# Designing a nanobody against a PilZ domain-containing protein

The target is a PilZ domain-containing protein from Erythrobacter, possibly a single domain of it.

Target sequence: MGTLLTPSRTQPVLIKDVSATGAKILVRRPVRDKTGLLAWEDRKVWCEVVWVDGLMLGLHFLEAQAVEEDDF

Starting nanobody, numbered sequentially along the chain shown: QVQLVETGGGSVQAGDSLTLSCAASERLSRFDMLGWYRQVPGKEREPVAALSVDTGKTNYADSVEGRFTISRDNAKNTMYLRMSSLKPEDTAVYYCAALSLTSNGLVHVYWGQGTQVTVSS

Backbone model:
């Protein structure tokens, strides 16, 4: 169980598999956006969409940028 | 009570450039995603450009790729949309947005009031 935020929409998703570097998820509405924020189980991780097969997505977890712009 | 205020809209000719600004009442680092959206009467509001606050990565609609650039100035709590090579098809009301997603799946979306951009041939 999770939530995916993309520029186009937010939707509930089913987490099919999770690894150290990515996840496979099932979405309810097609995703054409290239990135999204995945939230589940008190975790929140930016992802790149690396493949799409119908409503199944392969996601690669992105690392946070060094936080240099917050201090201006 | 997050407030977003767009400025910079107006009427220009095809081929011109225009930069929109969006000032936020809070630090941009509070949000997960910053974005620009646009709406033409009779159509749905559509994403134009987005910026992932944590990663700095950007995403653009295919129709504006290579012509528009989203950016921010954290010291000024302001995001921007630099639009170049404008086309009549870019005519719309442009909205800035700031979005947060909690780890529990709760989404908060804050919208500006919109600014008109009109591009004449």
């Amino acid at each position: 169980m999770g939530t995916l935020l993309t520029p186009s929409r937010t939707q509930p998703v089913l987490i099919k598999d999770v690894s150290a570097t990515g996840a496979k998820i099932l979405v309810r509405r097609p995703v054409r956006d290239k990135t999204g924020l995945l939230a589940w189980e008190d975790r929140k991780v930016w992802c790149e969409v690396v493949w799409v097969d119908g409503l199944m997505l392969g996601l690669h977890f992105l690392e946070a940028q060094a936080v240099e712009e917050d201090d201006f | 009570q997050v407030q977003l205020v767009e400025t910079g809209g107006g009427s220009v000719q095809a081929g011109d450039s225009l930069t929109l600004s969006c000032a936020a009442s809070e630090r941009l680092s509070r949000f997960d995603m910053l974005g620009w959206y646009r709406q033409v009467p009779g159509k749905e509001r559509e994403p134009v450009a987005a910026l992932s606050v944590d990663t700095g990565k950007t995403n653009y609609a295919d129709s504006v790729e290579g012509r528009f650039t989203i950016s921010r100035d954290n010291a000024k709590n302001t995001m921007y949309l630099r639009m170049s090579s404008l086309k009549p098809e870019d005519t719309a009301v442009y909205y800035c947005a700031a979005l947060s997603l909690t780890s529990n799946g709760l989404v908060h979306v804050y919208w500006g009031q919109g600014t008109q951009v009109t591009v004449s041939s």

All structures and changes in binding described here come from a computational model, not from experiment.

## The CDR loops at the target's surface

Trial 1. What does the CDR3 mutation N104K do to the starting nanobody?

Prediction: Binding is essentially unchanged. N104 only grazes target D42, whereas lysine forms a salt bridge with it, and binder N59 also comes to rest on target P7. The new charge pair may be too exposed to water to add much. The starting sequence remains the working design.

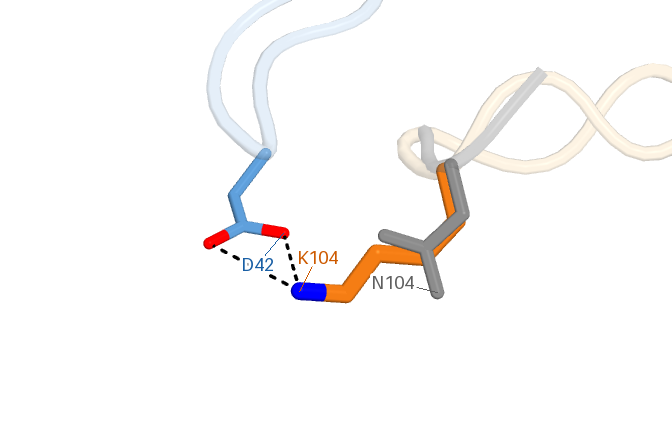
N104K beside target D42, with the old side chain in gray, the new one in orange and target residues in blue. Dashes in these pictures mark polar contacts in a single prediction; the discussion ignores those that don't recur across predictions.

Trial 2. How does D32A, in CDR1, fare?

Prediction: The calculation strongly disfavors it. D32 lies against target L37 and forms a salt bridge with target K44. Alanine has neither the charge nor the reach for that role, and the model finds no reliable binding arrangement.

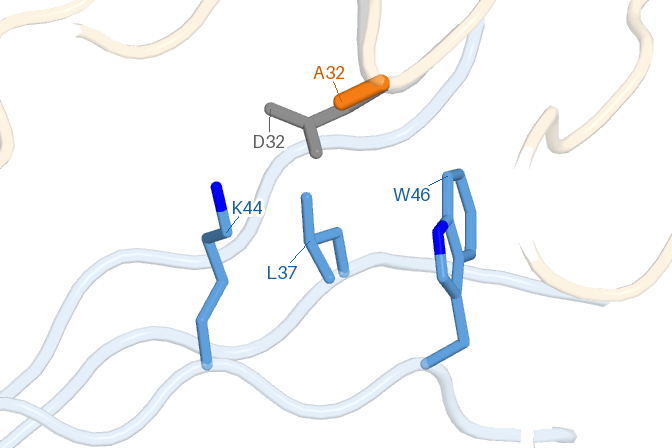
D32A laid onto the earlier pose, with target L37, K44 and W46.

Trial 3. What follows from G105I in CDR3?

Prediction: A large predicted loss. G105 just brushes target T3, yet with isoleucine the nanobody cannot be placed with confidence. So faint a contact does not explain this, though a side chain that branches next to the backbone may restrict the loop's shape.

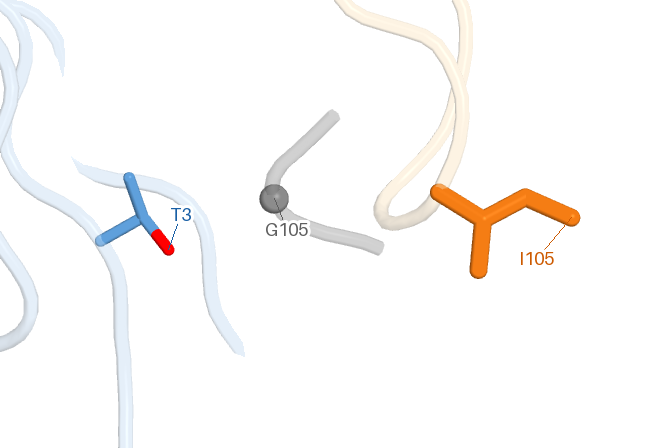
G105I superimposed on the earlier pose, near target T3.

Trial 4. Does N59F, in CDR2, change binding?

Prediction: The variant is far less likely to bind, by the model. N59 sits at the fringe of target D33, K34 and T35, and phenylalanine leaves no convincing complex. A large, nonpolar ring is probably a poor match for this polar patch.

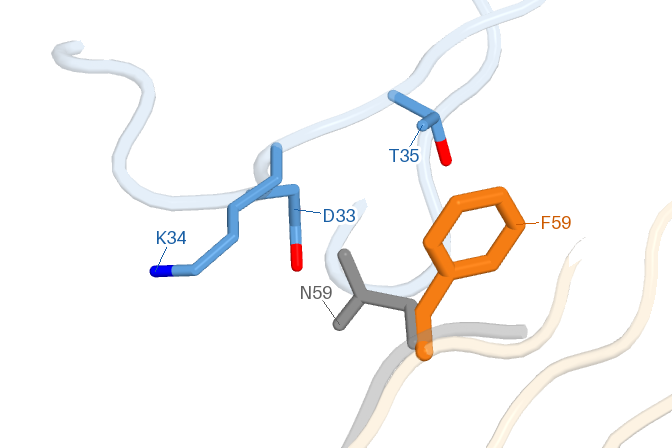
N59F laid onto the earlier pose, with target D33, K34 and T35.

Trial 5. What happens with D32N in CDR1?

Prediction: It is expected to hurt severely. Asparagine is close to aspartate in size and could in principle still lie on target L37, but it cannot form the salt bridge to target K44. No dependable complex emerges. Taken with D32A, this suggests that the negative charge is what matters.

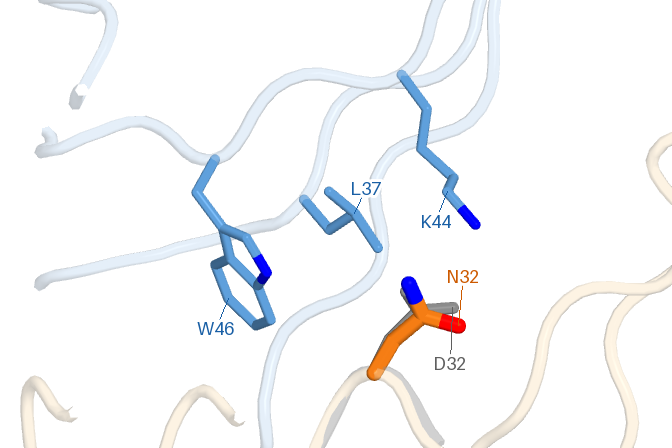
D32N superimposed on the earlier pose, with target L37, K44 and W46.

Trial 6. What is the effect of T102I in CDR3?

Prediction: The nanobody is predicted to bind much worse. T102 has only glancing contact with target A39 and K44, and the isoleucine variant has no well-defined placement. The contacts offer no explanation; perhaps the threonine hydroxyl helps shape the loop. None of the mutations so far is carried forward.

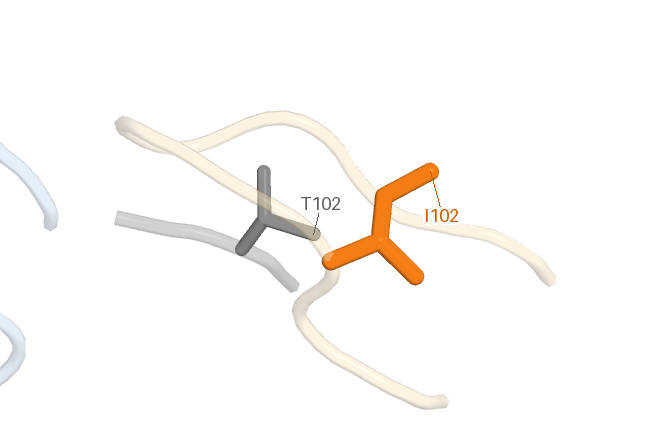
T102I laid onto the earlier pose, with no target residue near enough to be drawn.

## The base of CDR3

Trial 7. How does the model respond to L99F?

Prediction: A predicted gain. Leucine and phenylalanine both rest against target L5, but with the ring in place, binder M33 also reaches L5. The larger hydrophobic side chain probably completes a snugger cluster around that leucine. L99F enters the working design.

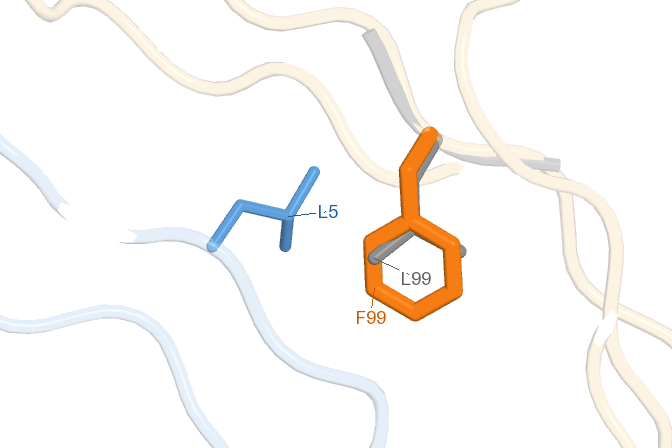
L99F next to target L5.

Trial 8. What does F99E do at the same position?

Prediction: The calculation weighs heavily against it. Glutamate replaces the ring lying on target L5, and the model no longer settles on a complex. Burying a charge against leucine would mean shedding water with no partner to compensate, a likely reason for the loss.

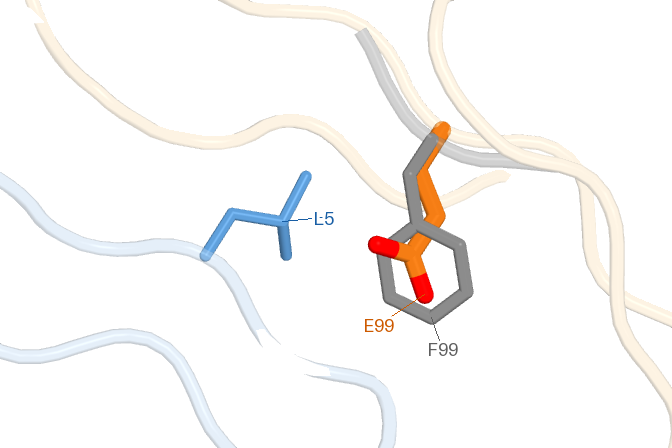
F99E superimposed on the earlier pose, beside target L5.

Trial 9. And what of F99Y?

Prediction: It is predicted to bind worse than the working design. Tyrosine still lies against target L5, but binder N59 loses the hydrogen bond it now makes to target T35 and leans on target P7 instead. The added hydroxyl may fit poorly in a nonpolar site and nudge the interface. F99 stays.

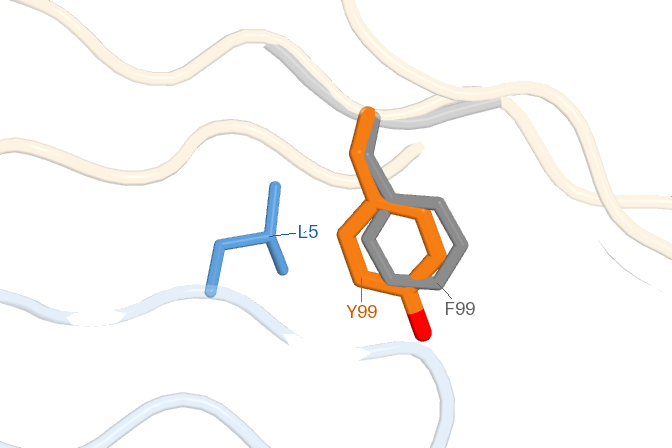
F99Y next to target L5.

## CDR2 and CDR3 along the target's strands

Trial 10. What comes of S52T in CDR2?

Prediction: A large loss is expected. S52 both touches target W46 and hydrogen-bonds to it, while threonine keeps only the packing. Its extra methyl group may turn the hydroxyl away or crowd the tryptophan. Serine is retained.

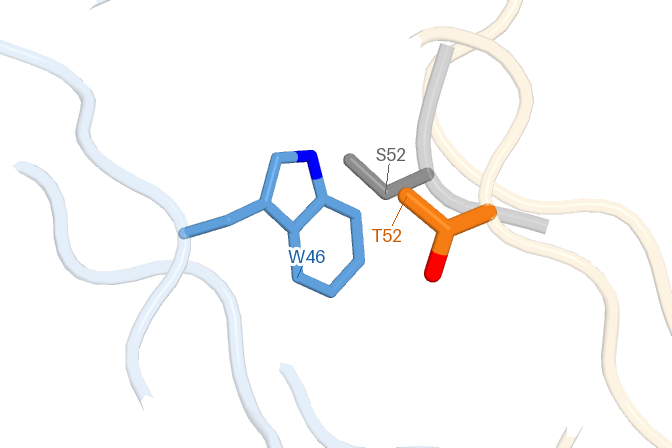
S52T beside target W46.

Trial 11. How does N59R, also in CDR2, compare with the working design?

Prediction: By the model, it is much less likely to bind. N59 hydrogen-bonds to target T35, and with arginine no trustworthy complex is found. Since both arginine and phenylalanine are disfavored here, the position seems to suit a compact polar side chain.

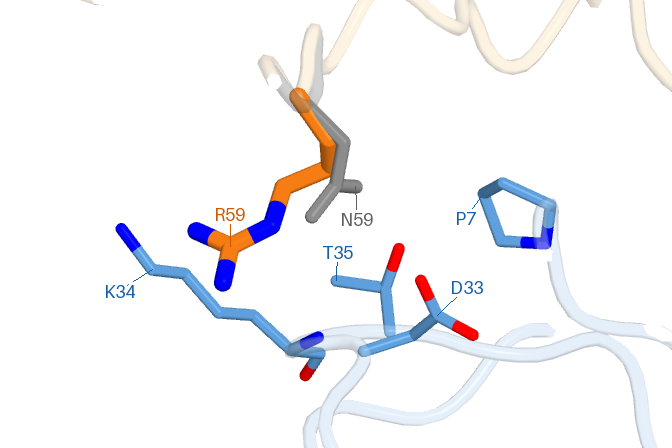
N59R laid onto the earlier pose, with target P7, D33, K34 and T35.

Trial 12. What is the result of L101G in CDR3?

Prediction: It is expected to hurt badly. The side chain of L101 nestles among target T3, L5, L37 and A39, while its backbone hydrogen-bonds to target K44. Glycine would leave that largely hydrophobic site empty and loosen the loop, and the model cannot position the variant reliably.

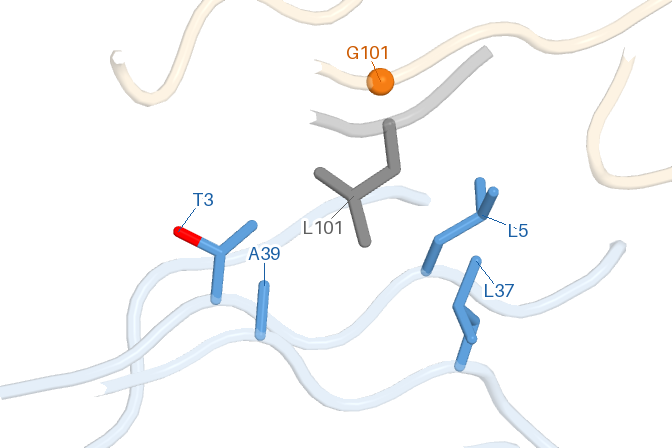
L101G superimposed on the earlier pose, with target T3, L5, L37 and A39.

Trial 13. How does L101N fare?

Prediction: Another large predicted loss, again without a credible complex. Asparagine branches at the same point as leucine, but it would put a polar amide among target L5, L37 and A39. Filling the space is apparently not enough without nonpolar character. L101 stays.

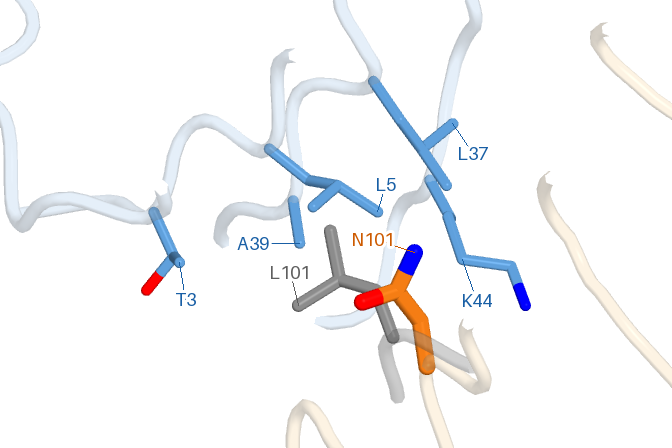
L101N laid onto the earlier pose, with target T3, L5, L37, A39 and K44.

Trial 14. What does D54S do in CDR2?

Prediction: The calculation favors it. D54 lies against target W46, whereas serine makes a hydrogen bond to it. Both keep a hydrogen bond between their own backbone and that of target Q65. A small, neutral hydroxyl plausibly suits the tryptophan better than a carboxylate pressed against it. The working design now carries L99F and D54S.

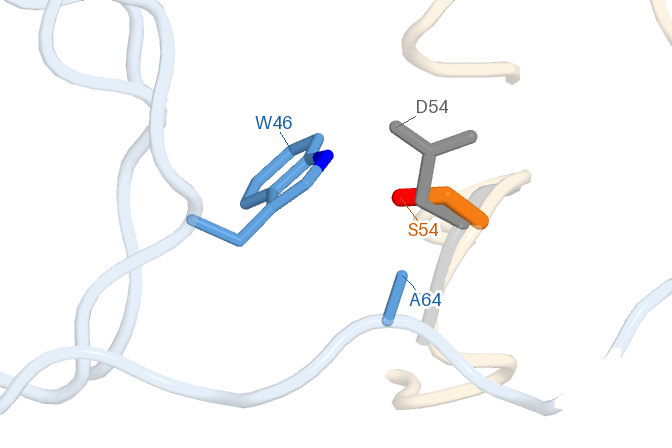
D54S with target W46 and A64.

Trial 15. Back in CDR3, what is the effect of L101F?

Prediction: This variant is predicted to bind far worse. The ring still touches target T3, L5, L37 and A39, but the backbone hydrogen bond to target K44 gives way to simple packing. Binder S54 and T55 lose their backbone hydrogen bonds to target Q65, and binder S103 leaves target D42. Phenylalanine appears too bulky, displacing the loops around it.

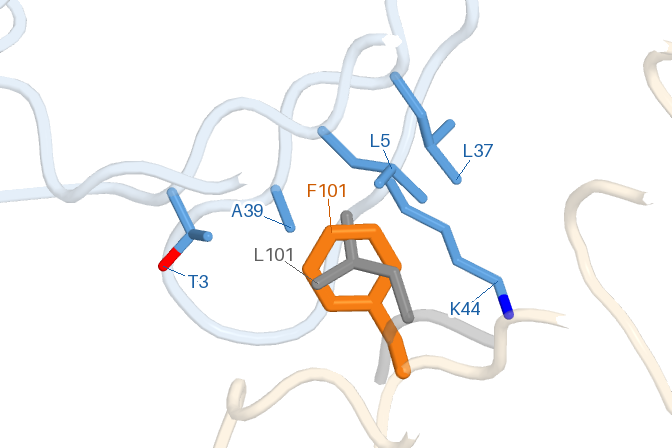
L101F among target T3, L5, L37, A39 and K44.

Trial 16. How does L101I compare?

Prediction: It is disfavored, though less severely than the other replacements here. Isoleucine keeps the contacts with target T3, L37 and A39 and the backbone hydrogen bond to target K44, but misses target L5. Binder T55 also loses its backbone bond to target Q65. With size and hydrophobicity preserved, the site seems sensitive to where the side chain branches. Leucine is kept.

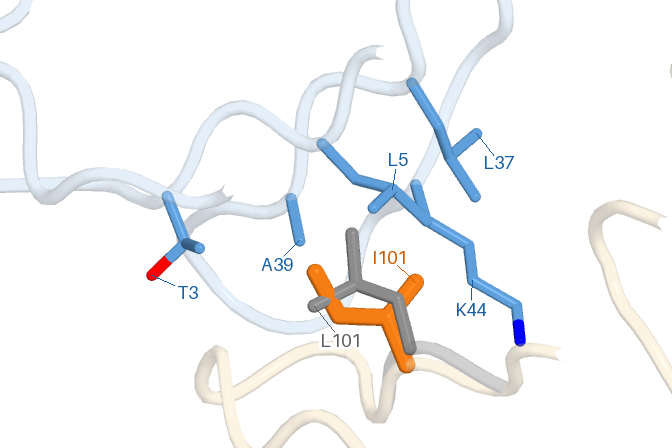
L101I among target T3, L5, L37, A39 and K44.

Trial 17. What happens with T55I in CDR2?

Prediction: It is expected to help. In the working design, T55 rests on target W46 and hydrogen-bonds through its backbone to target Q65. Isoleucine spans target W46 and L62 instead, and binder K57 moves from L62 to target T35. The bonds to Q65 from positions 54 and 55 disappear, as does the bond from binder S52 to W46.

Better hydrophobic packing seems to outweigh these losses. The S52 bond is thus dispensable here, perhaps because S54 now bonds to W46, so its loss may not be the whole story for S52T. T55I joins the working design.

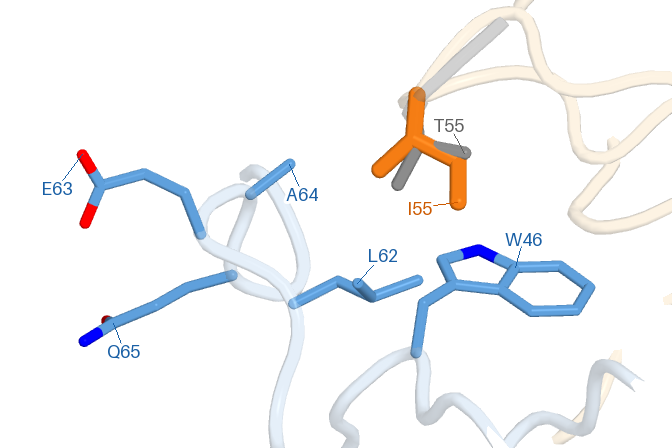
T55I with target W46, L62, E63, A64 and Q65.

## The margins of CDR1 and CDR3

Trial 18. What does S29N do in CDR1?

Prediction: The calculation shows no real preference. Neither serine nor asparagine makes lasting contact with the target, so exchanging these small polar residues probably leaves the interface undisturbed. The mutation is not adopted.

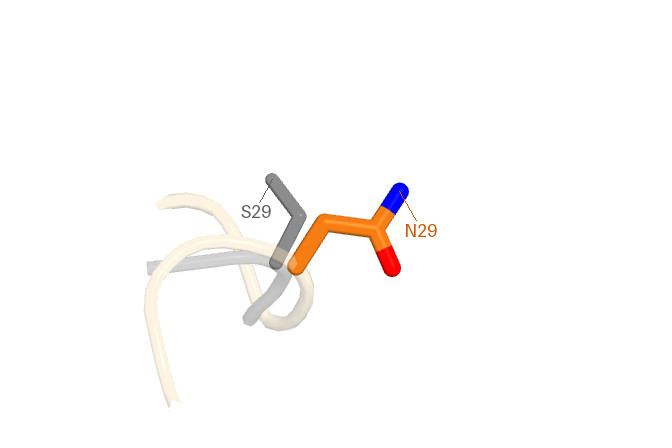
S29N, with no target residue close enough to be drawn.

Trial 19. How does G105L, in CDR3, fare?

Prediction: Binding stays about level. G105 only skims target T3 and A39, while leucine lies against target A39 and W40 and makes a backbone hydrogen bond to T3. Binder V107 also reaches target L5. However, binder L101 loses target T3 and L5, and binder S103 loses target D42, so the changes seem to cancel.

Leucine may be tolerated where isoleucine was not because it branches farther from the backbone, although the two were tried in different working designs. G105 stays.

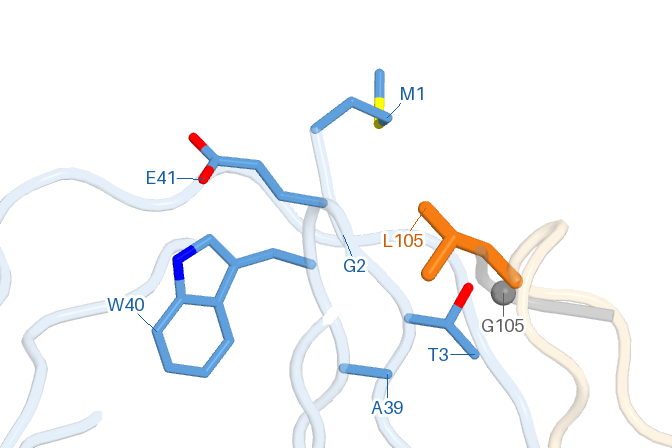
G105L with target M1, G2, T3, A39, W40 and E41.

## The resulting interface

The best design combines L99F, D54S and T55I. It is predicted to bind far better than the starting nanobody, and the model is confident in its interface.

Final sequence: QVQLVETGGGSVQAGDSLTLSCAASERLSRFDMLGWYRQVPGKEREPVAALSVSIGKTNYADSVEGRFTISRDNAKNTMYLRMSSLKPEDTAVYYCAAFSLTSNGLVHVYWGQGTQVTVSS

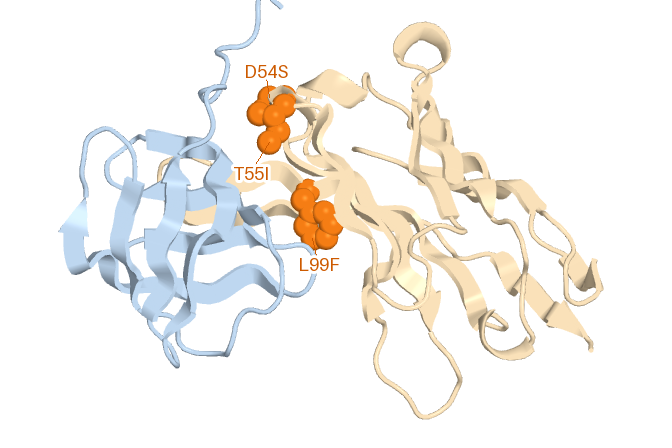
The whole final complex, with the target in pale blue, the nanobody in pale orange and the side chains that differ from the start as orange spheres.

## What this target wants from a binder

The predictions favor well-fitted hydrophobic side chains around target L5. Leucine at binder position 101 fills the site formed by target T3, L5, L37 and A39, while phenylalanine at 99 joins binder M33 on L5. Glycine, asparagine, phenylalanine and isoleucine are all disfavored at 101, as are a charge or an added hydroxyl at 99.

Around target W46, the model prefers small serines at binder positions 52 and 54, with isoleucine at 55 bridging to target L62. Aspartate at 32, paired with target K44, is the charge to preserve. Binder M33, Y37, P47 and A50 also gather around target P7, though no trial tests them.

Light contact does not make a position free to change. The calculations argue against bulky residues at 59, isoleucine at 102 or 105, and even threonine at 52. They also give little reason to add contacts at the rim, where a new salt bridge at 104 and new packing at 105 leave predicted binding about where it was.